Shaping a minibinder against a bacterial plasmid stabilization protein

A phenylalanine on a strand is the lone aromatic residue in the site we are studying on a bacterial plasmid stabilization protein. Beside it, helices present aliphatic side chains among lysines, arginines and glutamates. The structures and binding effects here are all computed predictions, not experimental measurements.

The target sequence: MKIVFKESFVKRLENQLRFIAKDKPKAARKFKKDVLIKIKTIATNPYLYRKSIYFEDESIRDLIFRGYTIVYRITKKQIEVFGFVKYQEKSVD

The starting minibinder, 93 residues long: QKKKKIKKMKFNLDLAGEEGAKEGATAEVEIEVSSDGVDEKQVEKIVKKYSKRLLFNLLIKMLIQFDSDEDDGIFVNVIKTMRLLLKLRKKKQ

Here is the predicted structure of the unmutated complex.
Amino acid sequence: MKIVFKESFVKRLENQLRFIAKDKPKAARKFKKDVLIKIKTIATNPYLYRKSIYFEDESIRDLIFRGYTIVYRITKKQIEVFGFVKYQEKSVD
Amino acid sequence: QKKKKIKKMKFNLDLAGEEGAKEGATAEVEIEVSSDGVDEKQVEKIVKKYSKRLLFNLLIKMLIQFDSDEDDGIFVNVIKTMRLLLKLRKKKQ
Repeated sequence: MKIVFKESFVKRLENQLRFIAKDKPKAARKFKKDVLIKIKTIATNPYLYRKSIYFEDESIRDLIFRGYTIVYRITKKQIEVFGFVKYQEKSVD
Repeated sequence: QKKKKIKKMKFNLDLAGEEGAKEGATAEVEIEVSSDGVDEKQVEKIVKKYSKRLLFNLLIKMLIQFDSDEDDGIFVNVIKTMRLLLKLRKKKQ
């Protein structure tokens, strides 16, 4: 299944990569690689990750990775990656 | 003294849906990134030449296709180039 990245995700990922790379360019490079590898797992099993806590829509899923939540929508023809947010340290669930 | 490194990246953009484009038409965009900084004039020229849709497709390709394992300075400046492209694309029109 095809993965499409939305502008909101690209902007936030770029911003985070730039922030990390100011002091730790090798860590930013690894983070980018690891995030994209993790996102590719969605293509083989779109329902692998849990239903999003941000939306009441079973087609919207949360992939939690290294202190971040990557939010995506499953449609008939494609997976739309649109969210990139800091994972909350305090669990209320 | 460290040598300046230069990386030339080539991306193919699908012109389908652009005015005057026939089905299957593509454009090749070349972006040159150096370890010493961002070429703002190069980015401005690219932004003027292509539609907002094509510029976003270019951003996606830069994010996904760039292999950053070779040089930290190149990686940092690819990220900065993407940020400038995002900024100028948003201001376009």

That phenylalanine is the target's F5. The binder's second helix lays F56, I60, L63 and I64 across the patch it forms with V10 and L13. A binder loop then passes the target's R29, K32 and K33, and the third helix runs back over its L17, R18 and E14. Substitutions are always in the binder, and each design is compared with its parent, the best design so far.

Does D72→Y/I79→F weaken or strengthen binding? It greatly weakens predicted binding, leaving no reliable placement on the target. In the parent, D72 forms a salt bridge with target R29, and I79 rests against target L17 and R18. Either the lost charge or the added aromatic bulk could be responsible.

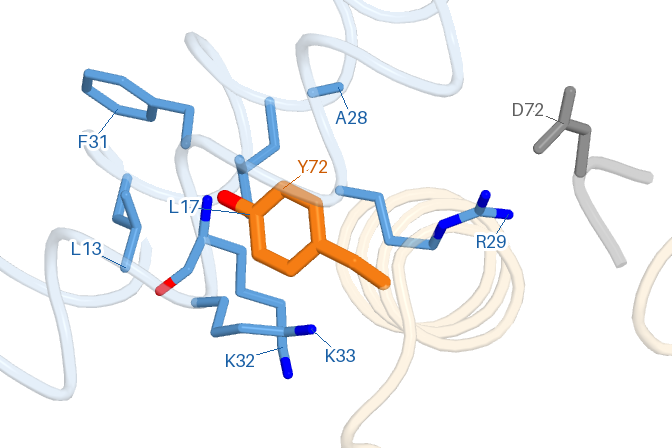
D72→Y overlaid on the parent's pose near target A28, R29 and K32, with the old side chain gray, the new one orange and target residues blue. The close-ups each come from a single predicted structure, whose polar contacts are dashed; the description keeps to bonds found in a majority of the models.

Does binding rise after D72→A/R83→Q? No, it is predicted to fall sharply, with no dependable bound structure. The parent's D72 and R83 pair with target R29 and E14 respectively. Neutral replacements cannot make those salt bridges, though we cannot say which loss matters more.

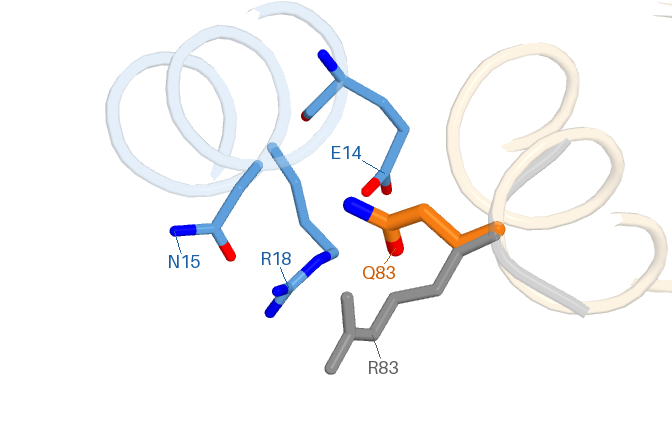
R83→Q on the parent's pose, beside target E14, N15 and R18.

Would L63→A/I64→V be preferred over the parent? No, the parent is expected to bind far better, and the variant's position is uncertain. Binder L63 lies against target L13, and I64 against target F5. Shortening both plausibly leaves this hydrophobic patch poorly covered.

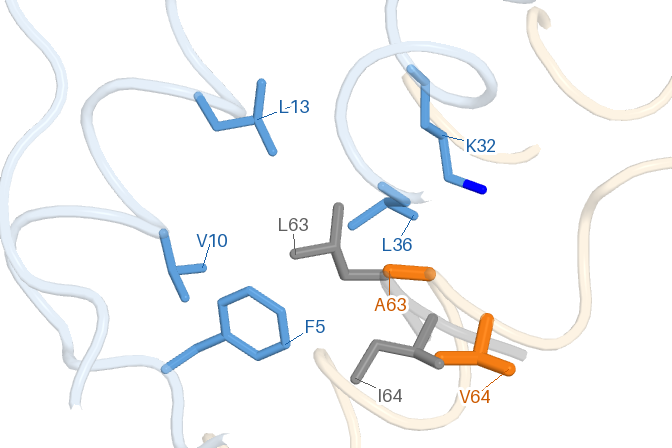
L63→A/I64→V on the parent's pose, facing target F5, V10, L13 and L36.

Does F75→W/I79→Y loosen or tighten binding? It loosens modelled binding greatly, and no convincing complex emerges. The parent's F75 already fits against target A28, R29 and K32, with I79 on target L17 and R18. Larger side chains may not have room there.

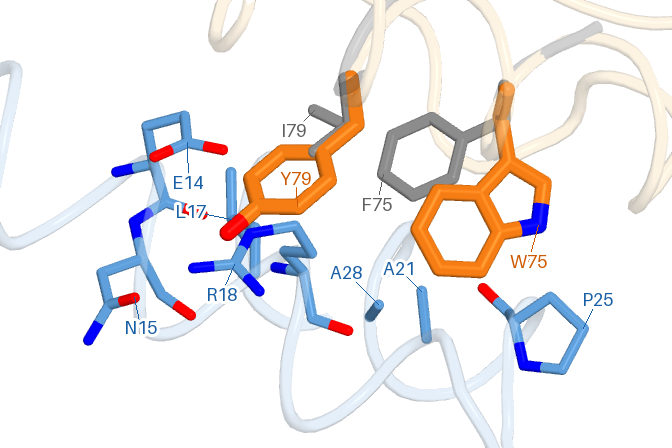
F75→W/I79→Y on the parent's pose, near target L17, R18, P25 and A28.

Should we expect binding to rise after V76→A? No, predicted binding falls steeply, and the placement becomes unreliable. Binder V76 only grazes target A21 and P25, so its contacts do not explain so large an effect.

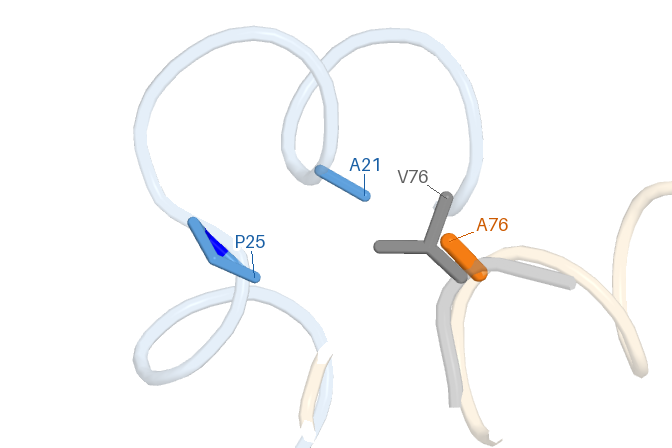
V76→A beside target A21 and P25.

Would D71→A/I79→E engage the target better? No, the parent is far ahead in the prediction, and the variant has no clear docking position. Binder D71 merely brushes target R29, whereas I79 covers target L17. A charge against that leucine is probably costly, although the loop substitution may contribute.

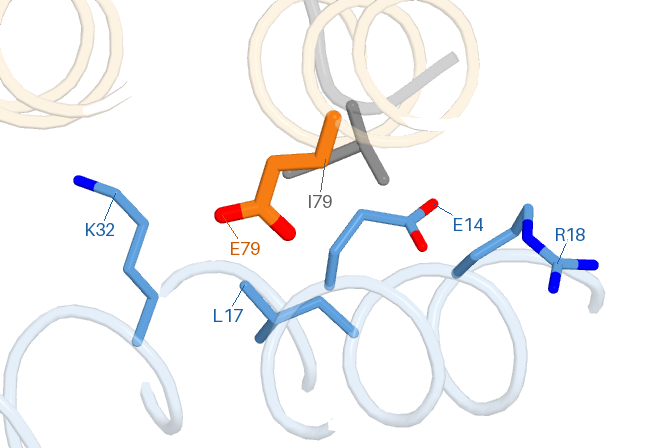
I79→E on the parent's pose, among target E14, L17 and R18.

Does S68→D/V76→L weaken or strengthen binding? Neither: predicted binding is about steady, and the parent stays. Binder S68 has a backbone hydrogen bond with target R29, while D68 makes no lasting contact, and L76 just skims target A21. Binder D72 and F75 also lose some packing, and the contacts do not show why these losses are tolerated.

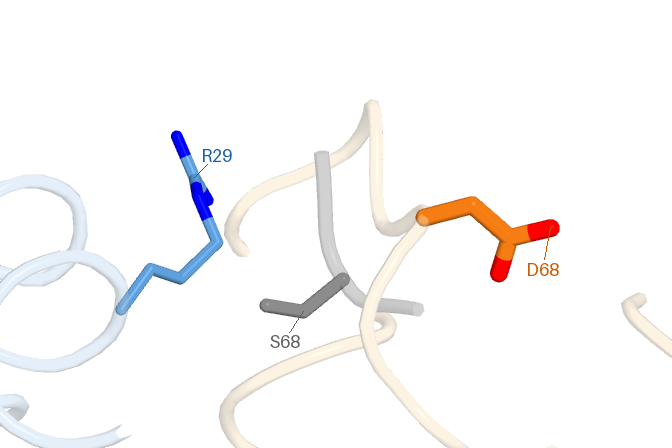
S68→D beside target R29.

Does binding increase with I79→L? Yes, it is predicted to rise, and this design becomes the parent. Isoleucine touches target L17 and R18, while leucine keeps only L17, so added contact is not the explanation. Leucine is the same size but branches farther from the backbone, which may suit the helix or the local shape better.

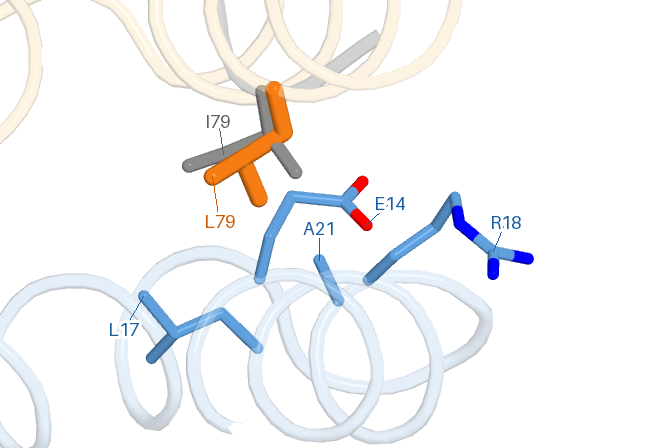
I79→L among target E14, L17, R18 and A21.

Would R83→E/L86→M be preferred over this parent? Yes, it is predicted to bind better, and both substitutions carry forward. Binder R83 holds a positive charge near target R18, whereas E83 forms a salt bridge with it, though it loses a hydrogen bond to target N15 and sits near the negative E14. Binder M86 settles against target K11 and E14, which L86 scarcely reaches. The binder's L79 and M82 also gain packing on target R18 and E14 respectively. Charge pairing and closer fit may both help.

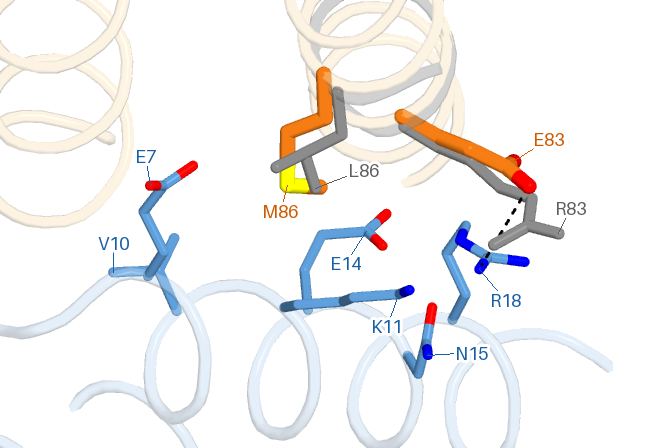
R83→E/L86→M facing target K11, E14, N15 and R18.

Is binding weaker or stronger with L63→Q/E83→F? It is far weaker in the prediction, with no trustworthy bound arrangement. Glutamine puts a polar group where L63 meets target L13 and K32, and phenylalanine cannot keep the salt bridge to target R18. Either mismatch could account for the drop.

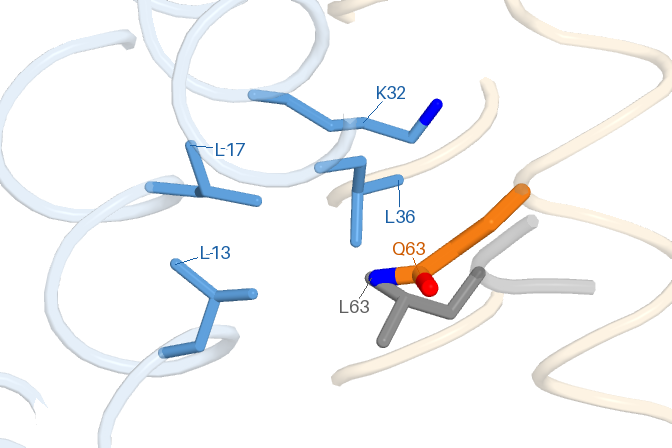
L63→Q on the parent's pose, among target L13, L17, K32 and L36.

Does binding rise after F56→K/F66→M? Yes, computed binding rises, and this becomes the parent. Binder F56 touches target K6, E7 and V10, while K56 keeps only E7, whose negative charge may suit it. M66 preserves both the packing and the backbone hydrogen bond with target K32. Nearby, binder I60 gains contact with target E7 and V10, and L63 with target E14, while binder K90 no longer sits close to the like-charged target K11. The benefit may lie in this wider adjustment, and neither substitution can claim it alone.

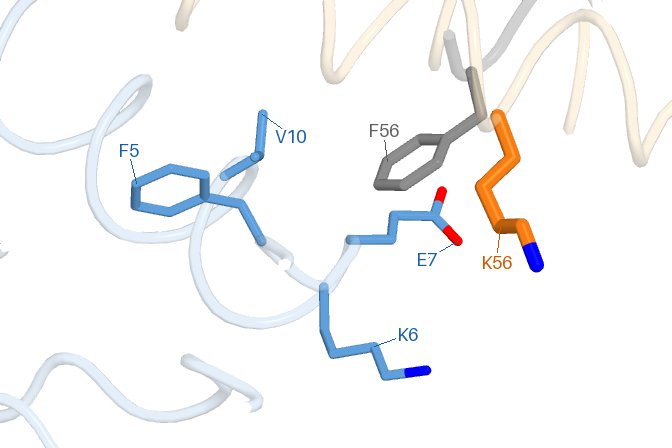
F56→K beside target F5, K6, E7 and V10.

Would we choose I60→R/F75→M over the parent? No, the parent is expected to bind far better, and the variant cannot be placed with confidence. Binder I60 spans target F5, K6, E7 and V10, a partly hydrophobic surface that probably suits arginine poorly. Methionine also removes the ring lying against target A28 and R29.

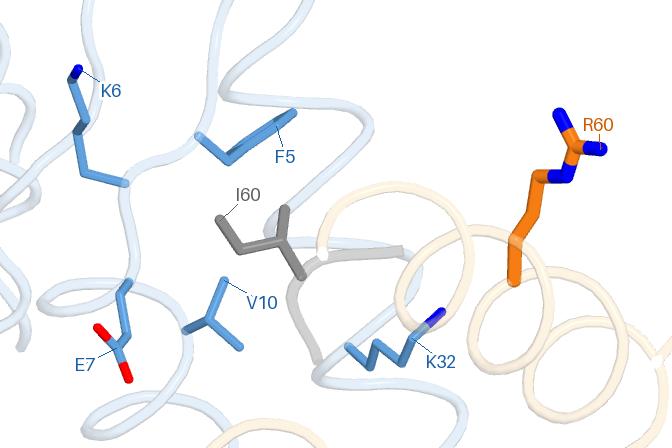
I60→R on the parent's pose, against target F5, K6, E7 and V10.

Does I64→R/E70→R weaken or strengthen binding? It weakens predicted binding severely, leaving the complex ill defined. In the parent, I64 nestles against target F5 and L36, and E70 has a backbone hydrogen bond with target R29. The arginines may be unwelcome at both places, one beside hydrophobic residues and the other beside a positive charge.

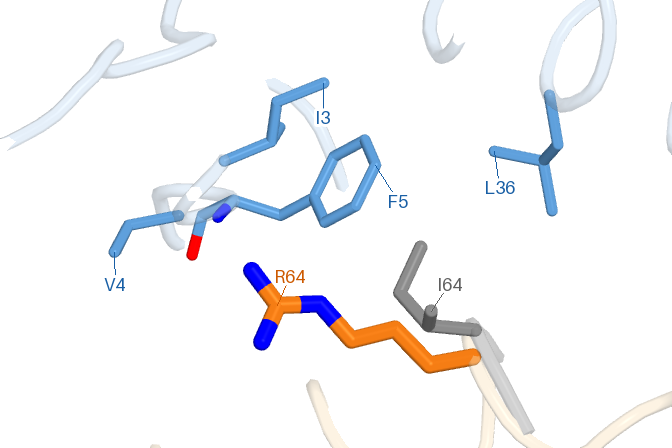
I64→R on the parent's pose, near target F5 and L36.

Does binding go up with E70→D/E83→S? No, modelled binding drops a long way, with no settled position. Aspartate keeps the charge near target R29 but shortens the side chain, while serine gives up the salt bridge to target R18. The latter looks like the larger chemical change, but it is not tested alone.

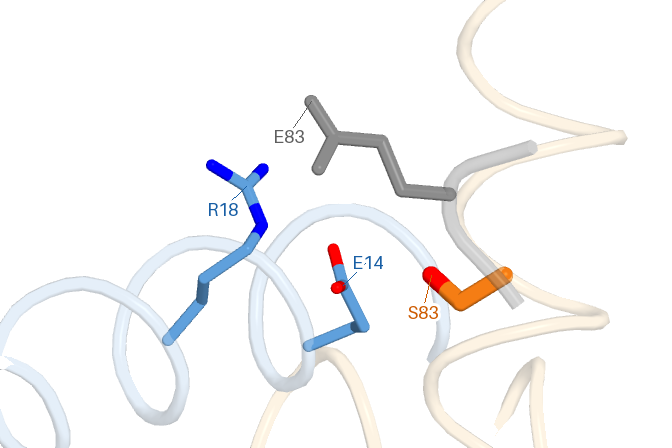
E83→S on the parent's pose, beside target E14 and R18.

Would E70→K/E83→Q be the better partner for the target? No, the prediction strongly favors the parent and leaves the variant's placement in doubt. Glutamine has roughly glutamate's shape without the charge that pairs with target R18, and lysine brings positive charge toward target R29. Both plausibly reduce attraction to these arginines.

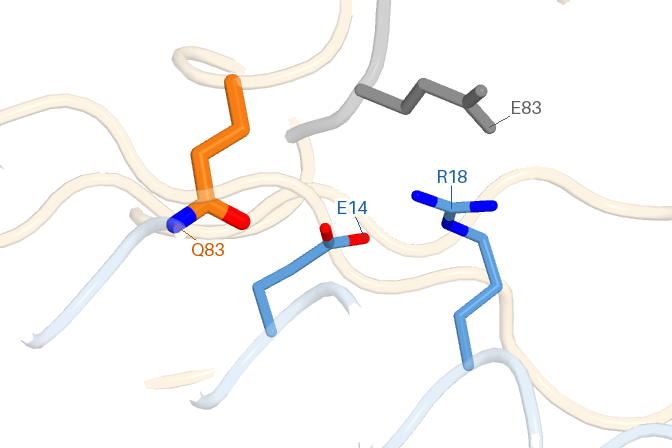
E83→Q on the parent's pose, beside target E14 and R18.

Does L59→P/L79→E loosen or tighten binding? It loosens computed binding greatly, and no credible complex forms. Binder L59 only brushes target E7 and V10, but proline may disrupt its helix. Glutamate meanwhile replaces the leucine on target L17 and R18, so lost hydrophobic packing is also a candidate.

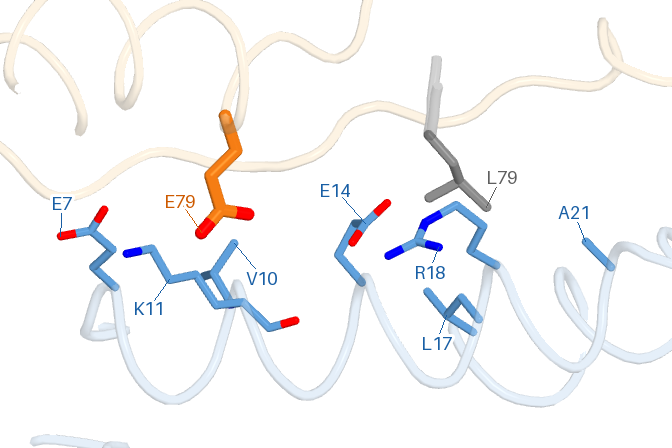
L79→E on the parent's pose, near target E14, L17, R18 and A21.

Should binding rise after I64→E/E83→S? No, it is predicted to fall heavily, with the bound geometry uncertain. A carboxylate replaces the isoleucine against target F5 and L36, and serine again cannot form the salt bridge to target R18. Both binder helices may lose an anchor.

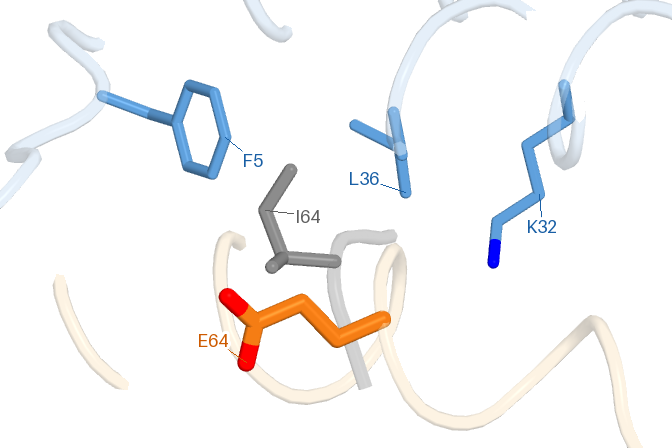
I64→E beside target F5, K32 and L36.

Would I64→M/F75→Q be preferred over the parent? No, the parent is modelled to bind far better, and the variant finds no reliable fit. Methionine stays hydrophobic but changes the shape presented to target F5 and L36, while glutamine removes the ring on target A28 and R29. We cannot separate their effects.

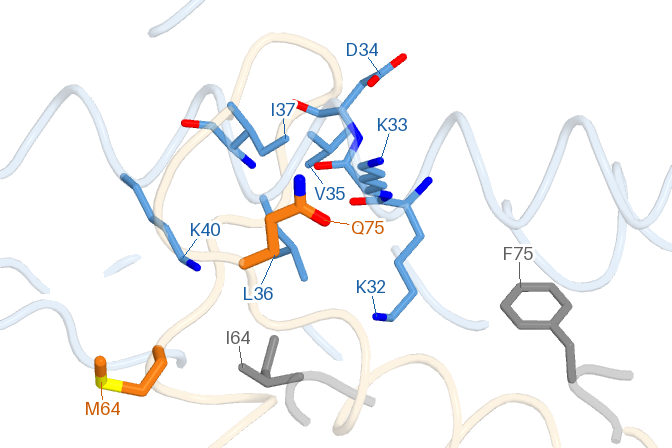
I64→M/F75→Q on the parent's pose, near target K32, K33 and L36.

The best design overall carries F56→K/F66→M/I79→L/R83→E/L86→M. It is predicted to bind far better than the starting design, and its interface is modelled with confidence.

Its sequence: QKKKKIKKMKFNLDLAGEEGAKEGATAEVEIEVSSDGVDEKQVEKIVKKYSKRLLKNLLIKMLIQMDSDEDDGIFVNVLKTMELLMKLRKKKQ

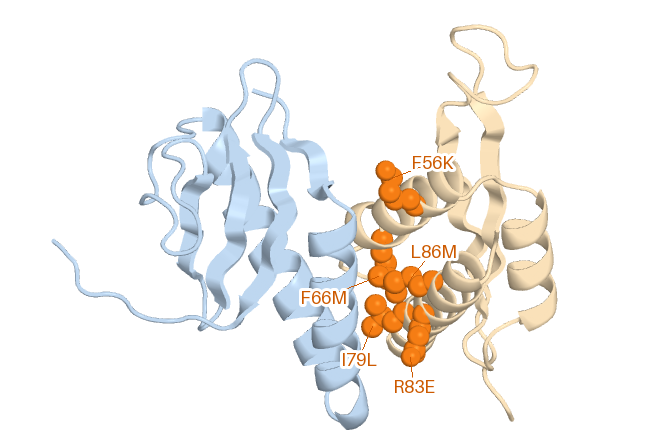
The whole final complex, with the target pale blue, the binder pale orange and side chains that differ from the start as orange spheres.

What, then, does this target want? The predictions favor branched hydrophobic side chains at binder positions 60, 63 and 64, covering target F5, V10, L13 and L36. On the third helix they favor phenylalanine at 75, against target A28 and R29, and leucine at 79, against target L17 and R18. That leucine is the only improvement traced to a single substitution.

Around this core they favor opposite charges, with binder D72 paired to target R29, E83 to target R18, and R89, never varied, to target E7. The best design also places K56 by target E7, M66 on target K32 and M86 along target K11 and E14, while its loop makes backbone hydrogen bonds with target R29 and K32.

The predictions disfavor designs that put polar or charged groups into the hydrophobic core, enlarge positions 75 and 79, or remove the acids at 72 and 83, though all of these warnings come from paired substitutions. Alanine at 76 is strongly disfavored by itself, so even a residue with little target contact may not be safe to trim.